Scientist: Here is the target, a putative redox protein and regulator of disulfide bond formation from Hyphomicrobiales: MNFDAELDTLGLQCPLPVLKARKRLGEMPAGAVLCLVSDDPLSAIDVPFFCSEAGHELLSSVTEGSAISFLIRKRP

The starting binder is this nanobody: EVQLVESGGGVVQPGGSLRLSCAASGFTLSEYIMYWYRQAAGIERELIASIIPDGRSRYVKSVKGRFTISRDNSENTMYLQMNSLRAEDTGLYYCAKTQQPFYSKYLNLTPENDYWGQGTLVTVSS

The two are predicted to dock like this:
């Protein structure tokens, strides 16, 4: 899937991946897609909660080893 | 056959407490991400709590500090302890699980791929 920005948070623990994603998404236009990469297992529940509360759309998640790649579409 | 059966709902006064149960069969509950959702009339289902295999959990702001998710692996059952209930907590409460185990190579975290129970009704009225 295509994305407009990538945010590498490997090695960072929650809440940092979501905090950085919030900041980056705040700088992006509506409908733009962020690829967030995290290897903290807690991101598997933190990221969906963040998307739900902020109104962003979680388009996909793909796990590869310990890393999870999230595609998040910024709310309209 | 995978089944999720919620129970423990009922009518309670504001400020009261209820404990919901989600009995799971056909899979090992502790291997999956498990969720509690609720749905008030005319509103989309709202994710309110989740728990991962290592026991860590998250809550939506409106219930944080009042609701506690837990599980009993020996009984293959998840719980939602709901304290300090408010009228706005009224709704149908569902448990759900991810389609794949948490440590699966292809874990999909979008809600449309989750398995859902039938729900248990919580009514908070004065």
């Amino acid at each position: 899937m295509n994305f407009d920005a990538e945010l590498d948070t490997l090695g960072l623990q929650c809440p940092l991946p979501v905090l950085k994603a919030r900041k980056r998404l705040g700088e992006m236009p509506a409908g733009a897609v962020l690829c967030l990469v995290s290897d903290d297992p807690l991101s598997a529940i933190d990221v969906p909660f963040f998307c739900s509360e902020a109104g962003h759309e979680l388009l996909s998640s793909v796990t590869e080893g310990s890393a999870i790649s999230f595609l998040i579409r910024k709310r309209p | 056959e995978v089944q999720l059966v919620e129970s423990g709902g009922g009518v309670v006064q504001p400020g009261g407490s209820l404990r919901l149960s989600c009995a799971a069969s056909g899979f090992t509950l502790s291997e999956y991400i498990m969720y509690w959702y609720r749905q008030a009339a005319g509103i989309e289902r709202e994710l309110i709590a989740s728990i991962i295999p290592d026991g860590r959990s998250r809550y939506v702001k409106s219930v944080k500090g009042r609701f506690t998710i837990s599980r009993d692996n020996s009984e293959n059952t998840m719980y939602l302890q709901m304290n300090s209930l408010r009228a706005e907590d009224t709704g149908l409460y569902y448990c759900a699980k991810t389609q794949q185990p948490f440590y699966s190579k292809y874990l999909n975290l979008t809600p449309e791929n989750d398995y859902w129970g039938q729900g248990t009704l919580v009514t908070v009225s004065s």

Where do they meet?

Colleague: Mainly on a helical surface of the target. Numbering each chain sequentially, rather than by an antibody scheme, binder Ile33, Leu47, Ser50, Ile52, Val60 and Phe102 cover a hydrophobic patch of target Pro41, Leu42, Ala44, Ile45 and Phe49. In the binder's CDR2 loop, Arg56 and Arg58 form salt bridges with target Asp40 and Asp46, respectively. Its CDR3 loop reaches the neighbouring strands, at target Ser61 and Phe70. These structures and all the binding changes come from computation, not measurement.

Scientist: Do the binder substitutions S57T and K105P weaken or strengthen binding?

Colleague: Neither; predicted binding is about steady, so the starting design remains the current lead. The two positions still only graze target Ile45 and Thr63, respectively. Binder Leu109 gains contact with target Ile68, while binder Leu107 loses a backbone hydrogen bond to target Ser61, perhaps an even trade.

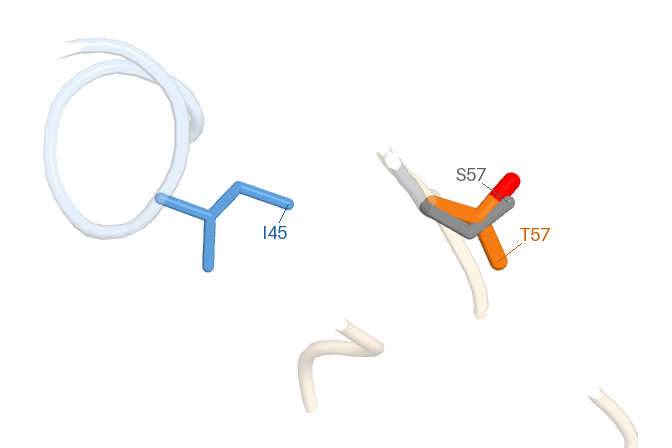
S57T beside target Ile45, with the old side chain gray, the new one orange and target residues blue. These views use one predicted model apiece and draw its polar contacts as dashes; only those that persist from model to model count as bonds in the text.

Scientist: Describe the consequence of I52L with S57Y.

Colleague: Improvement, as predicted, and this mutant becomes the current lead. Binder Leu52 keeps target Leu42 and Ile45 but leaves Pro41, and binder Tyr57 only brushes Ile45. Binder Leu109 and Thr110 gain packing on target Ile68 and Ser60, though the Leu107 hydrogen bond goes. The binder may sit differently, but neither substitution can take sole credit.

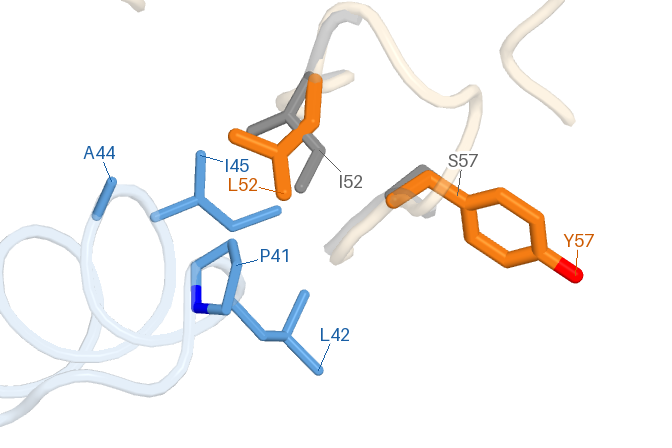
I52L and S57Y with target Pro41, Leu42, Ala44 and Ile45.

Scientist: True or false: S50F, R58N and N108A together would boost affinity.

Colleague: False; predicted affinity falls sharply, with no reliable binding pose. In the current lead, binder Ser50 sits against target Ile45 and Phe49, while binder Arg58 lies along Leu42, Ile45 and Phe49 and pairs with Asp46. Phenylalanine may crowd the first spot, and asparagine lacks arginine's reach and charge. Binder Asn108 only skims target Ser61.

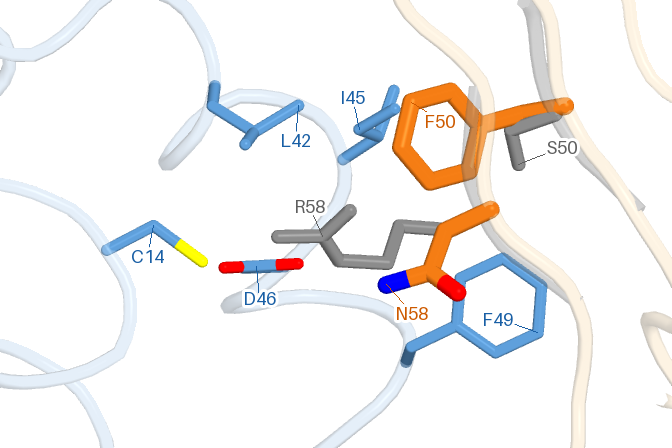
R58N and S50F laid onto the earlier pose, with target Ile45, Asp46 and Phe49.

Scientist: Tell me whether the mutant with S50L and R58I gains or loses affinity.

Colleague: It loses a great deal of predicted affinity and cannot be placed with confidence. Both new side chains are hydrophobic like the patch, but isoleucine cannot pair with target Asp46, and leucine may not fit where serine does.

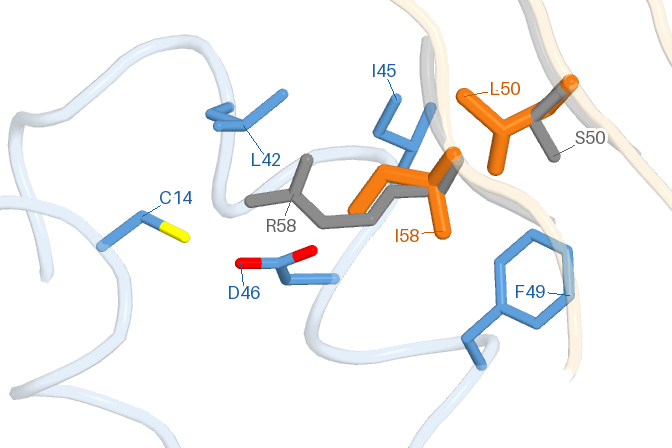
R58I and S50L overlaid on the earlier pose, near target Ile45, Asp46 and Phe49.

Scientist: Comment on whether S50N with L107D favours or disfavours binding.

Colleague: It strongly disfavours predicted binding, leaving the pose uncertain. Asparagine would press a larger polar group against target Ile45 and Phe49. Aspartate adds a charge where binder Leu107 lightly meets target Ser61 and Thr63. Either could be costly to shield from water.

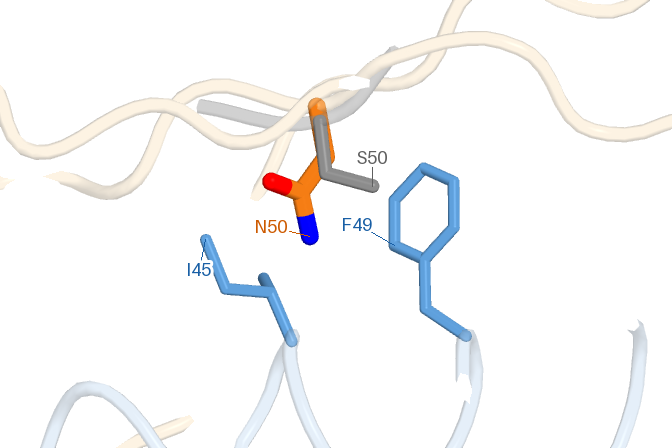
S50N placed on the earlier pose, beside target Ile45 and Phe49.

Scientist: Do L52I, Y57S and Y103G improve complementarity at the interface?

Colleague: No, modelled binding worsens. This undoes the accepted pair, with little change in local contacts, and binder Leu109 loses target Ile68. Binder position 103 has no stable contact either way, though glycine might loosen CDR3.

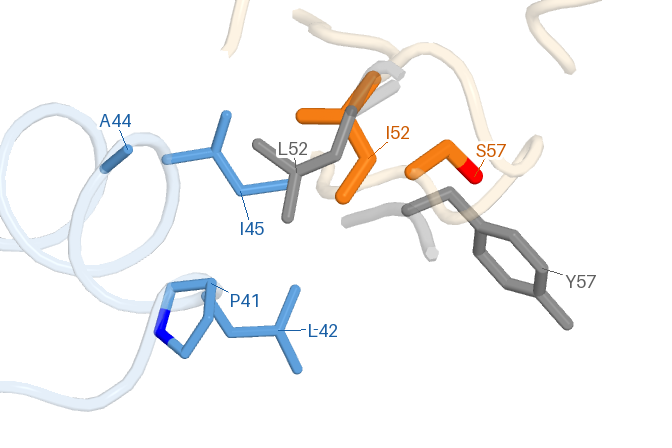
L52I and Y57S with target Pro41, Leu42, Ala44 and Ile45.

Scientist: Does R56E with N108Y weaken or strengthen binding?

Colleague: It greatly weakens predicted binding, and no dependable pose emerges. Binder Arg56 pairs with target Asp40 and rests on Leu42, so glutamate would probably repel that aspartate. The bulky tyrosine near target Ser61 may contribute too.

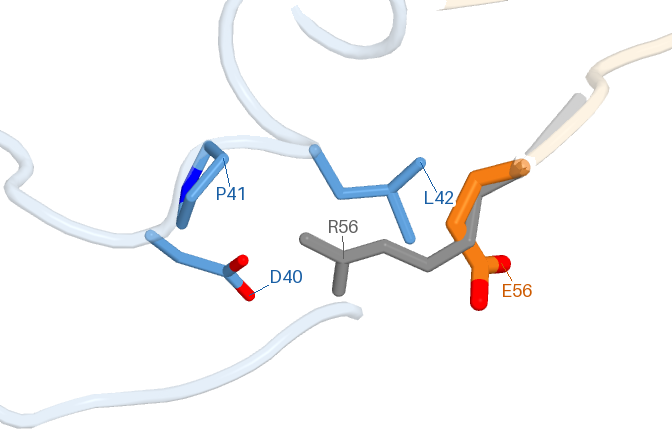
R56E laid onto the earlier pose, with target Asp40, Pro41 and Leu42.

Scientist: What follows from R56P with K105P?

Colleague: Decline, in the prediction. Binder Pro56 keeps target Leu42 but loses the Asp40 salt bridge, and binder Arg58 slips off Leu42. Since K105P appeared earlier in a neutral mutant, R56P is the likelier cause.

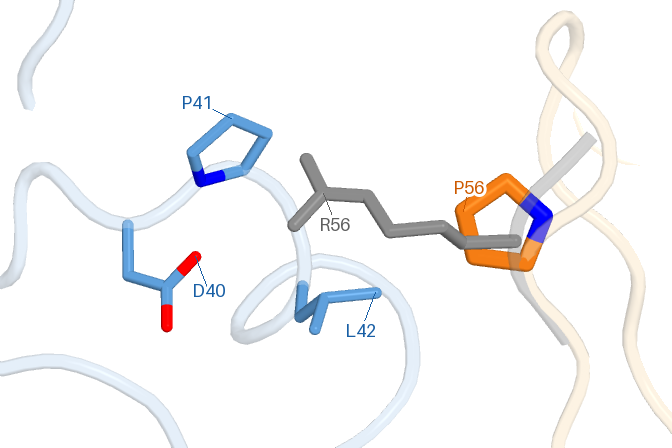
R56P beside target Asp40, Pro41 and Leu42.

Scientist: True or false: R58Y with N108D would raise affinity.

Colleague: False; computed affinity drops steeply, without a trustworthy pose. Tyrosine might cover the hydrophobic patch, but it cannot replace binder Arg58's charge pairing with target Asp46. N108D alters only a glancing contact with target Ser61.

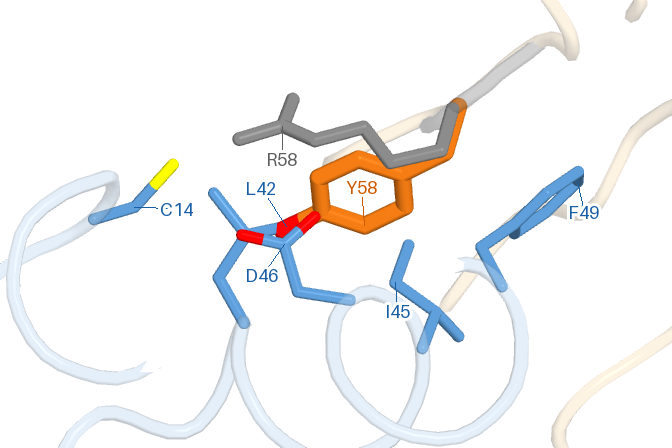
R58Y overlaid on the earlier pose, near target Leu42, Ile45, Asp46 and Phe49.

Scientist: Does the mutant with R58F and L109F gain or lose affinity?

Colleague: It loses heavily in the prediction, and its placement is unresolved. The salt bridge to target Asp46 is no longer possible. Binder Leu109 also nestles among target Ala44, Ser61, Ile68 and Phe70, where phenylalanine may be too large.

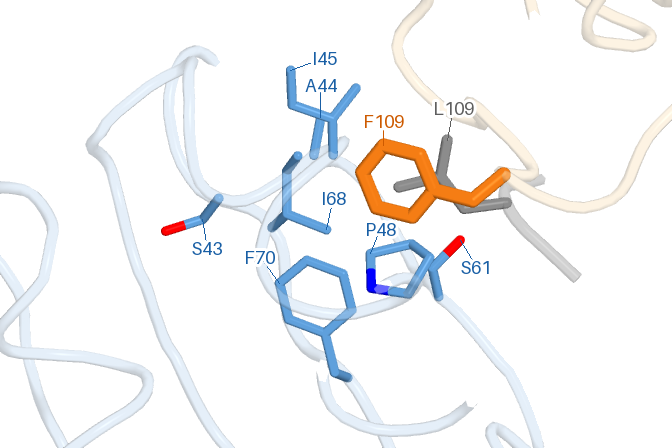
L109F placed on the earlier pose, among target Ala44, Ser61, Ile68 and Phe70.

Scientist: Do S50L, F102I and L109V favour or disfavour binding?

Colleague: They strongly disfavour modelled binding, giving no convincing complex. Isoleucine may cover target Pro41 and Ala44 less well than binder Phe102, valine may underfill Leu109's pocket, and position 50 grows again. Their effects cannot be separated.

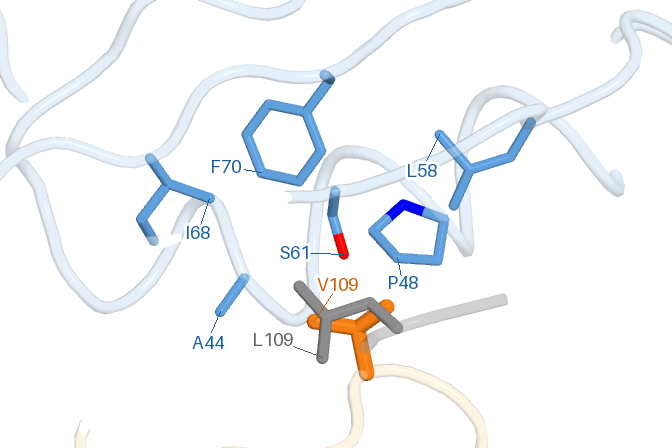
L109V among target Ala44, Ser61, Ile68 and Phe70.

Scientist: Does R58A with K105R improve the fit?

Colleague: No, predicted binding is much worse, with no settled pose. K105R keeps a positive charge at the fringe, near target Thr63. Alanine removes both the long side chain and the charge of binder Arg58, which seems the greater loss.

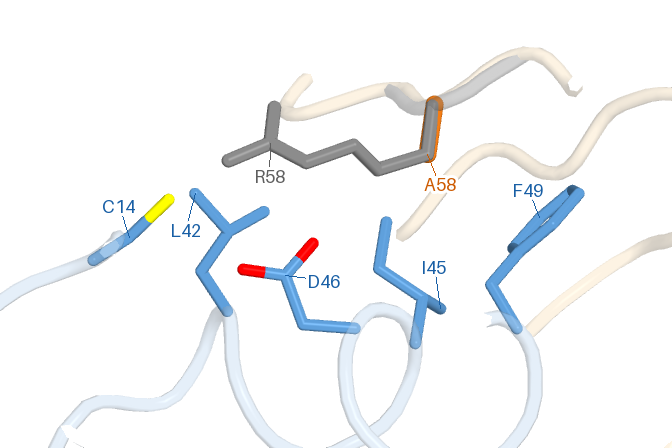
R58A laid onto the earlier pose, with target Leu42, Ile45, Asp46 and Phe49.

Scientist: Do N108D, P111R and D114L weaken or strengthen binding?

Colleague: They strengthen predicted binding, and all three join the current lead. The contacts don't explain it: binder Asp108 still just grazes target Ser61, and positions 111 and 114 make no lasting contact. Tolerance of N108D here does suggest that R58Y drove that earlier mutant's loss.

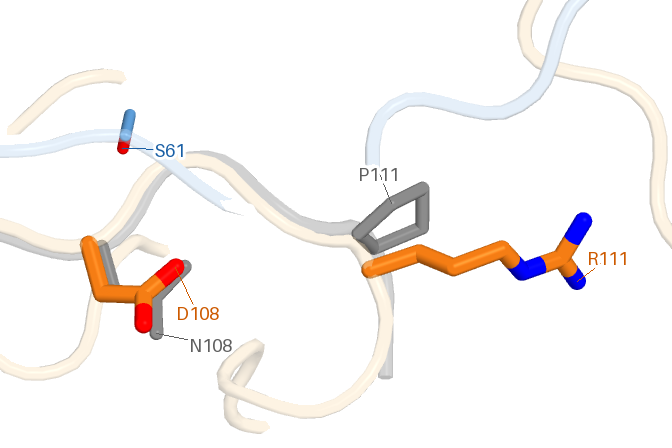
N108D and P111R with target Ser61.

Scientist: Give me a verdict on Y106N with D108S.

Colleague: Improvement, as computed, so both enter the current lead. Binder position 106 has no steady contact before or after, and Ser108 skims target Ser61 as aspartate did. An effect on loop shape is possible, but the contacts offer no explanation.

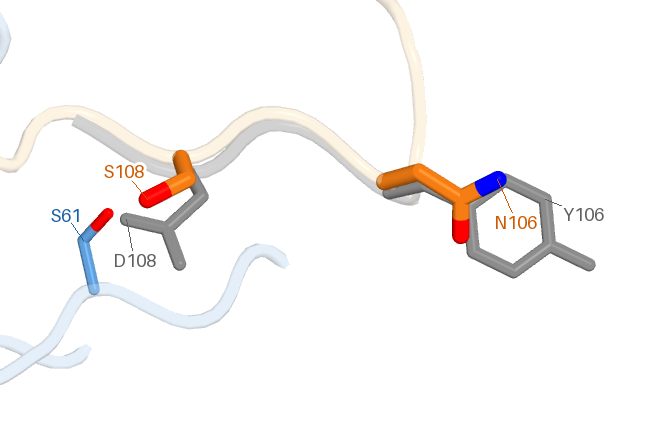
D108S and Y106N with target Ser61.

Scientist: True or false: R56M with K105S would boost affinity.

Colleague: False; expected affinity goes far down. In the current lead, binder Arg56 rests on target Leu42 but no longer bridges to Asp40. Methionine keeps that packing, and binder Ser105 still brushes target Thr63, so contacts don't account for the drop. Losing two positive charges might matter.

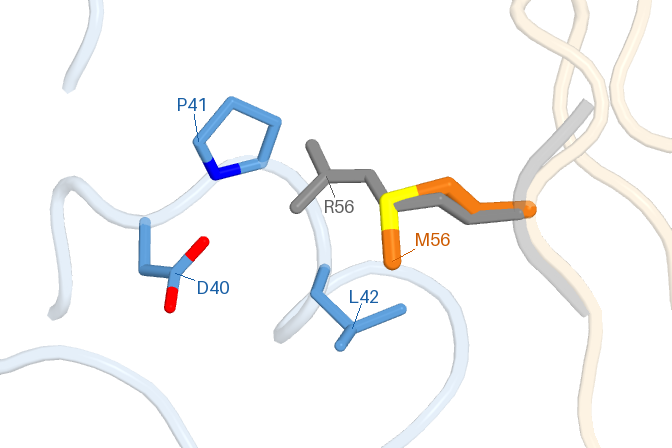
R56M beside target Asp40, Pro41 and Leu42.

Scientist: Tell me whether K105R with L109P gains or loses affinity.

Colleague: It loses much of its predicted affinity, and no credible pose remains. Besides filling its pocket, binder Leu109 makes a backbone hydrogen bond to target Ser61. Proline is shorter and lacks a backbone NH, so it could disrupt both. K105R is chemically milder, but is never tested alone.

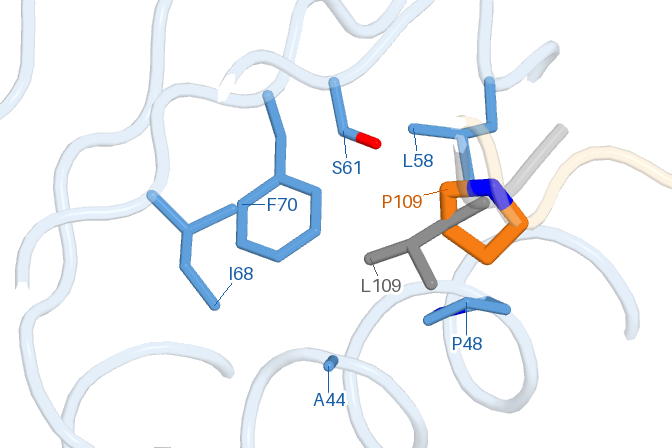
L109P among target Ala44, Ser61, Ile68 and Phe70.

Scientist: Do R56D, Y57M and L109N favour or disfavour binding?

Colleague: They strongly disfavour computed binding, leaving the binder's position in doubt. Aspartate brings negative charge near target Asp40, and asparagine puts a polar group into binder Leu109's largely hydrophobic pocket. Either seems more damaging than altering binder Tyr57's faint contact with target Ile45.

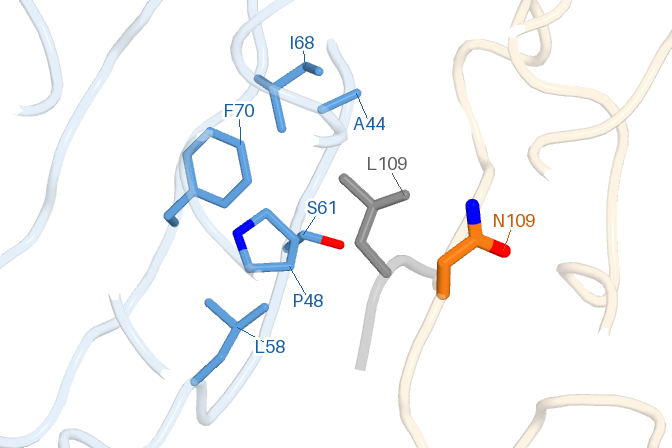
L109N overlaid on the earlier pose, among target Ala44, Ser61, Ile68 and Phe70.

Scientist: Do S50I, L52M and T110L improve complementarity?

Colleague: No, predicted binding worsens greatly, with no clear pose. All three alter packing: binder Ser50 on target Ile45 and Phe49, binder Leu52 on target Leu42 and Ile45, and binder Thr110 on target Leu58 and Ser60. Crowding at position 50 would fit the earlier mutants, though it isn't isolated.

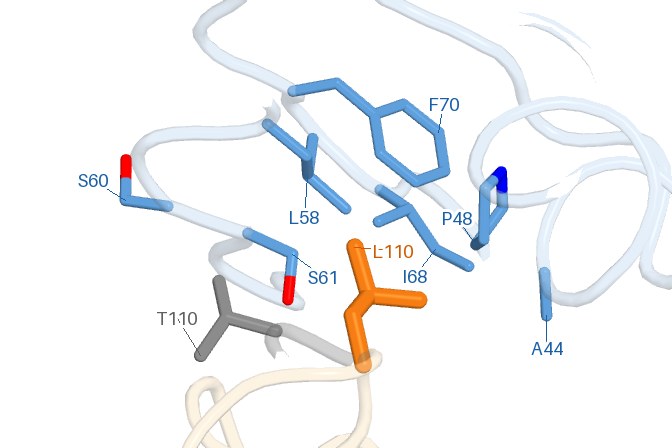
T110L placed on the earlier pose, near target Leu58, Ser60 and Ser61.

Scientist: Which design comes out best overall?

Colleague: The current lead, carrying I52L, S57Y, Y106N, N108S, P111R and D114L. It is predicted to bind far better than the start, with moderate confidence in its interface.

Its sequence is: EVQLVESGGGVVQPGGSLRLSCAASGFTLSEYIMYWYRQAAGIERELIASILPDGRYRYVKSVKGRFTISRDNSENTMYLQMNSLRAEDTGLYYCAKTQQPFYSKNLSLTRENLYWGQGTLVTVSS

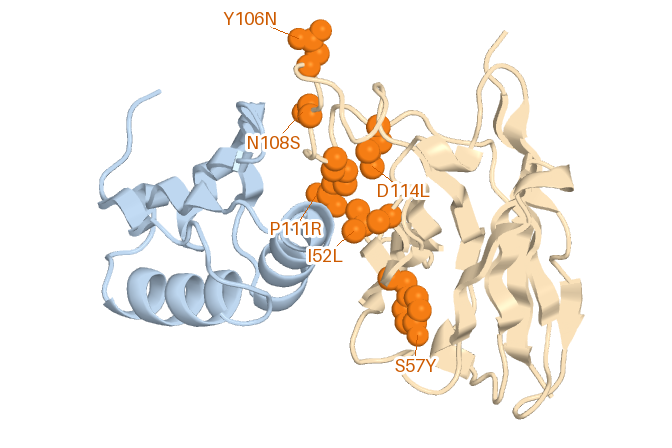
The final complex, with the target pale blue, the binder pale orange and side chains that differ from the start as orange spheres.

Scientist: So what does this target want from a binder?

Colleague: The predictions favour arginine at binder position 58, lying across target Leu42, Ile45 and Phe49 and pairing with Asp46. They also favour leucine at binder 109, fitting among target Ala44, Ile68 and Phe70 with its backbone bonded to Ser61. Around these, the preferred binder has a small serine at 50, arginine at 56, hydrophobic Ile33, Leu47, Leu52 and Phe102 over the helical patch, and Thr110 against the strand.

They argue against enlarging binder Ser50 or replacing Arg56, Arg58 or Leu109, although every mutant combines substitutions, so each preference is an inference. The predicted gains come with that core intact, from a modest reshaping of CDR2 and from CDR3 positions that make little or no contact with the target.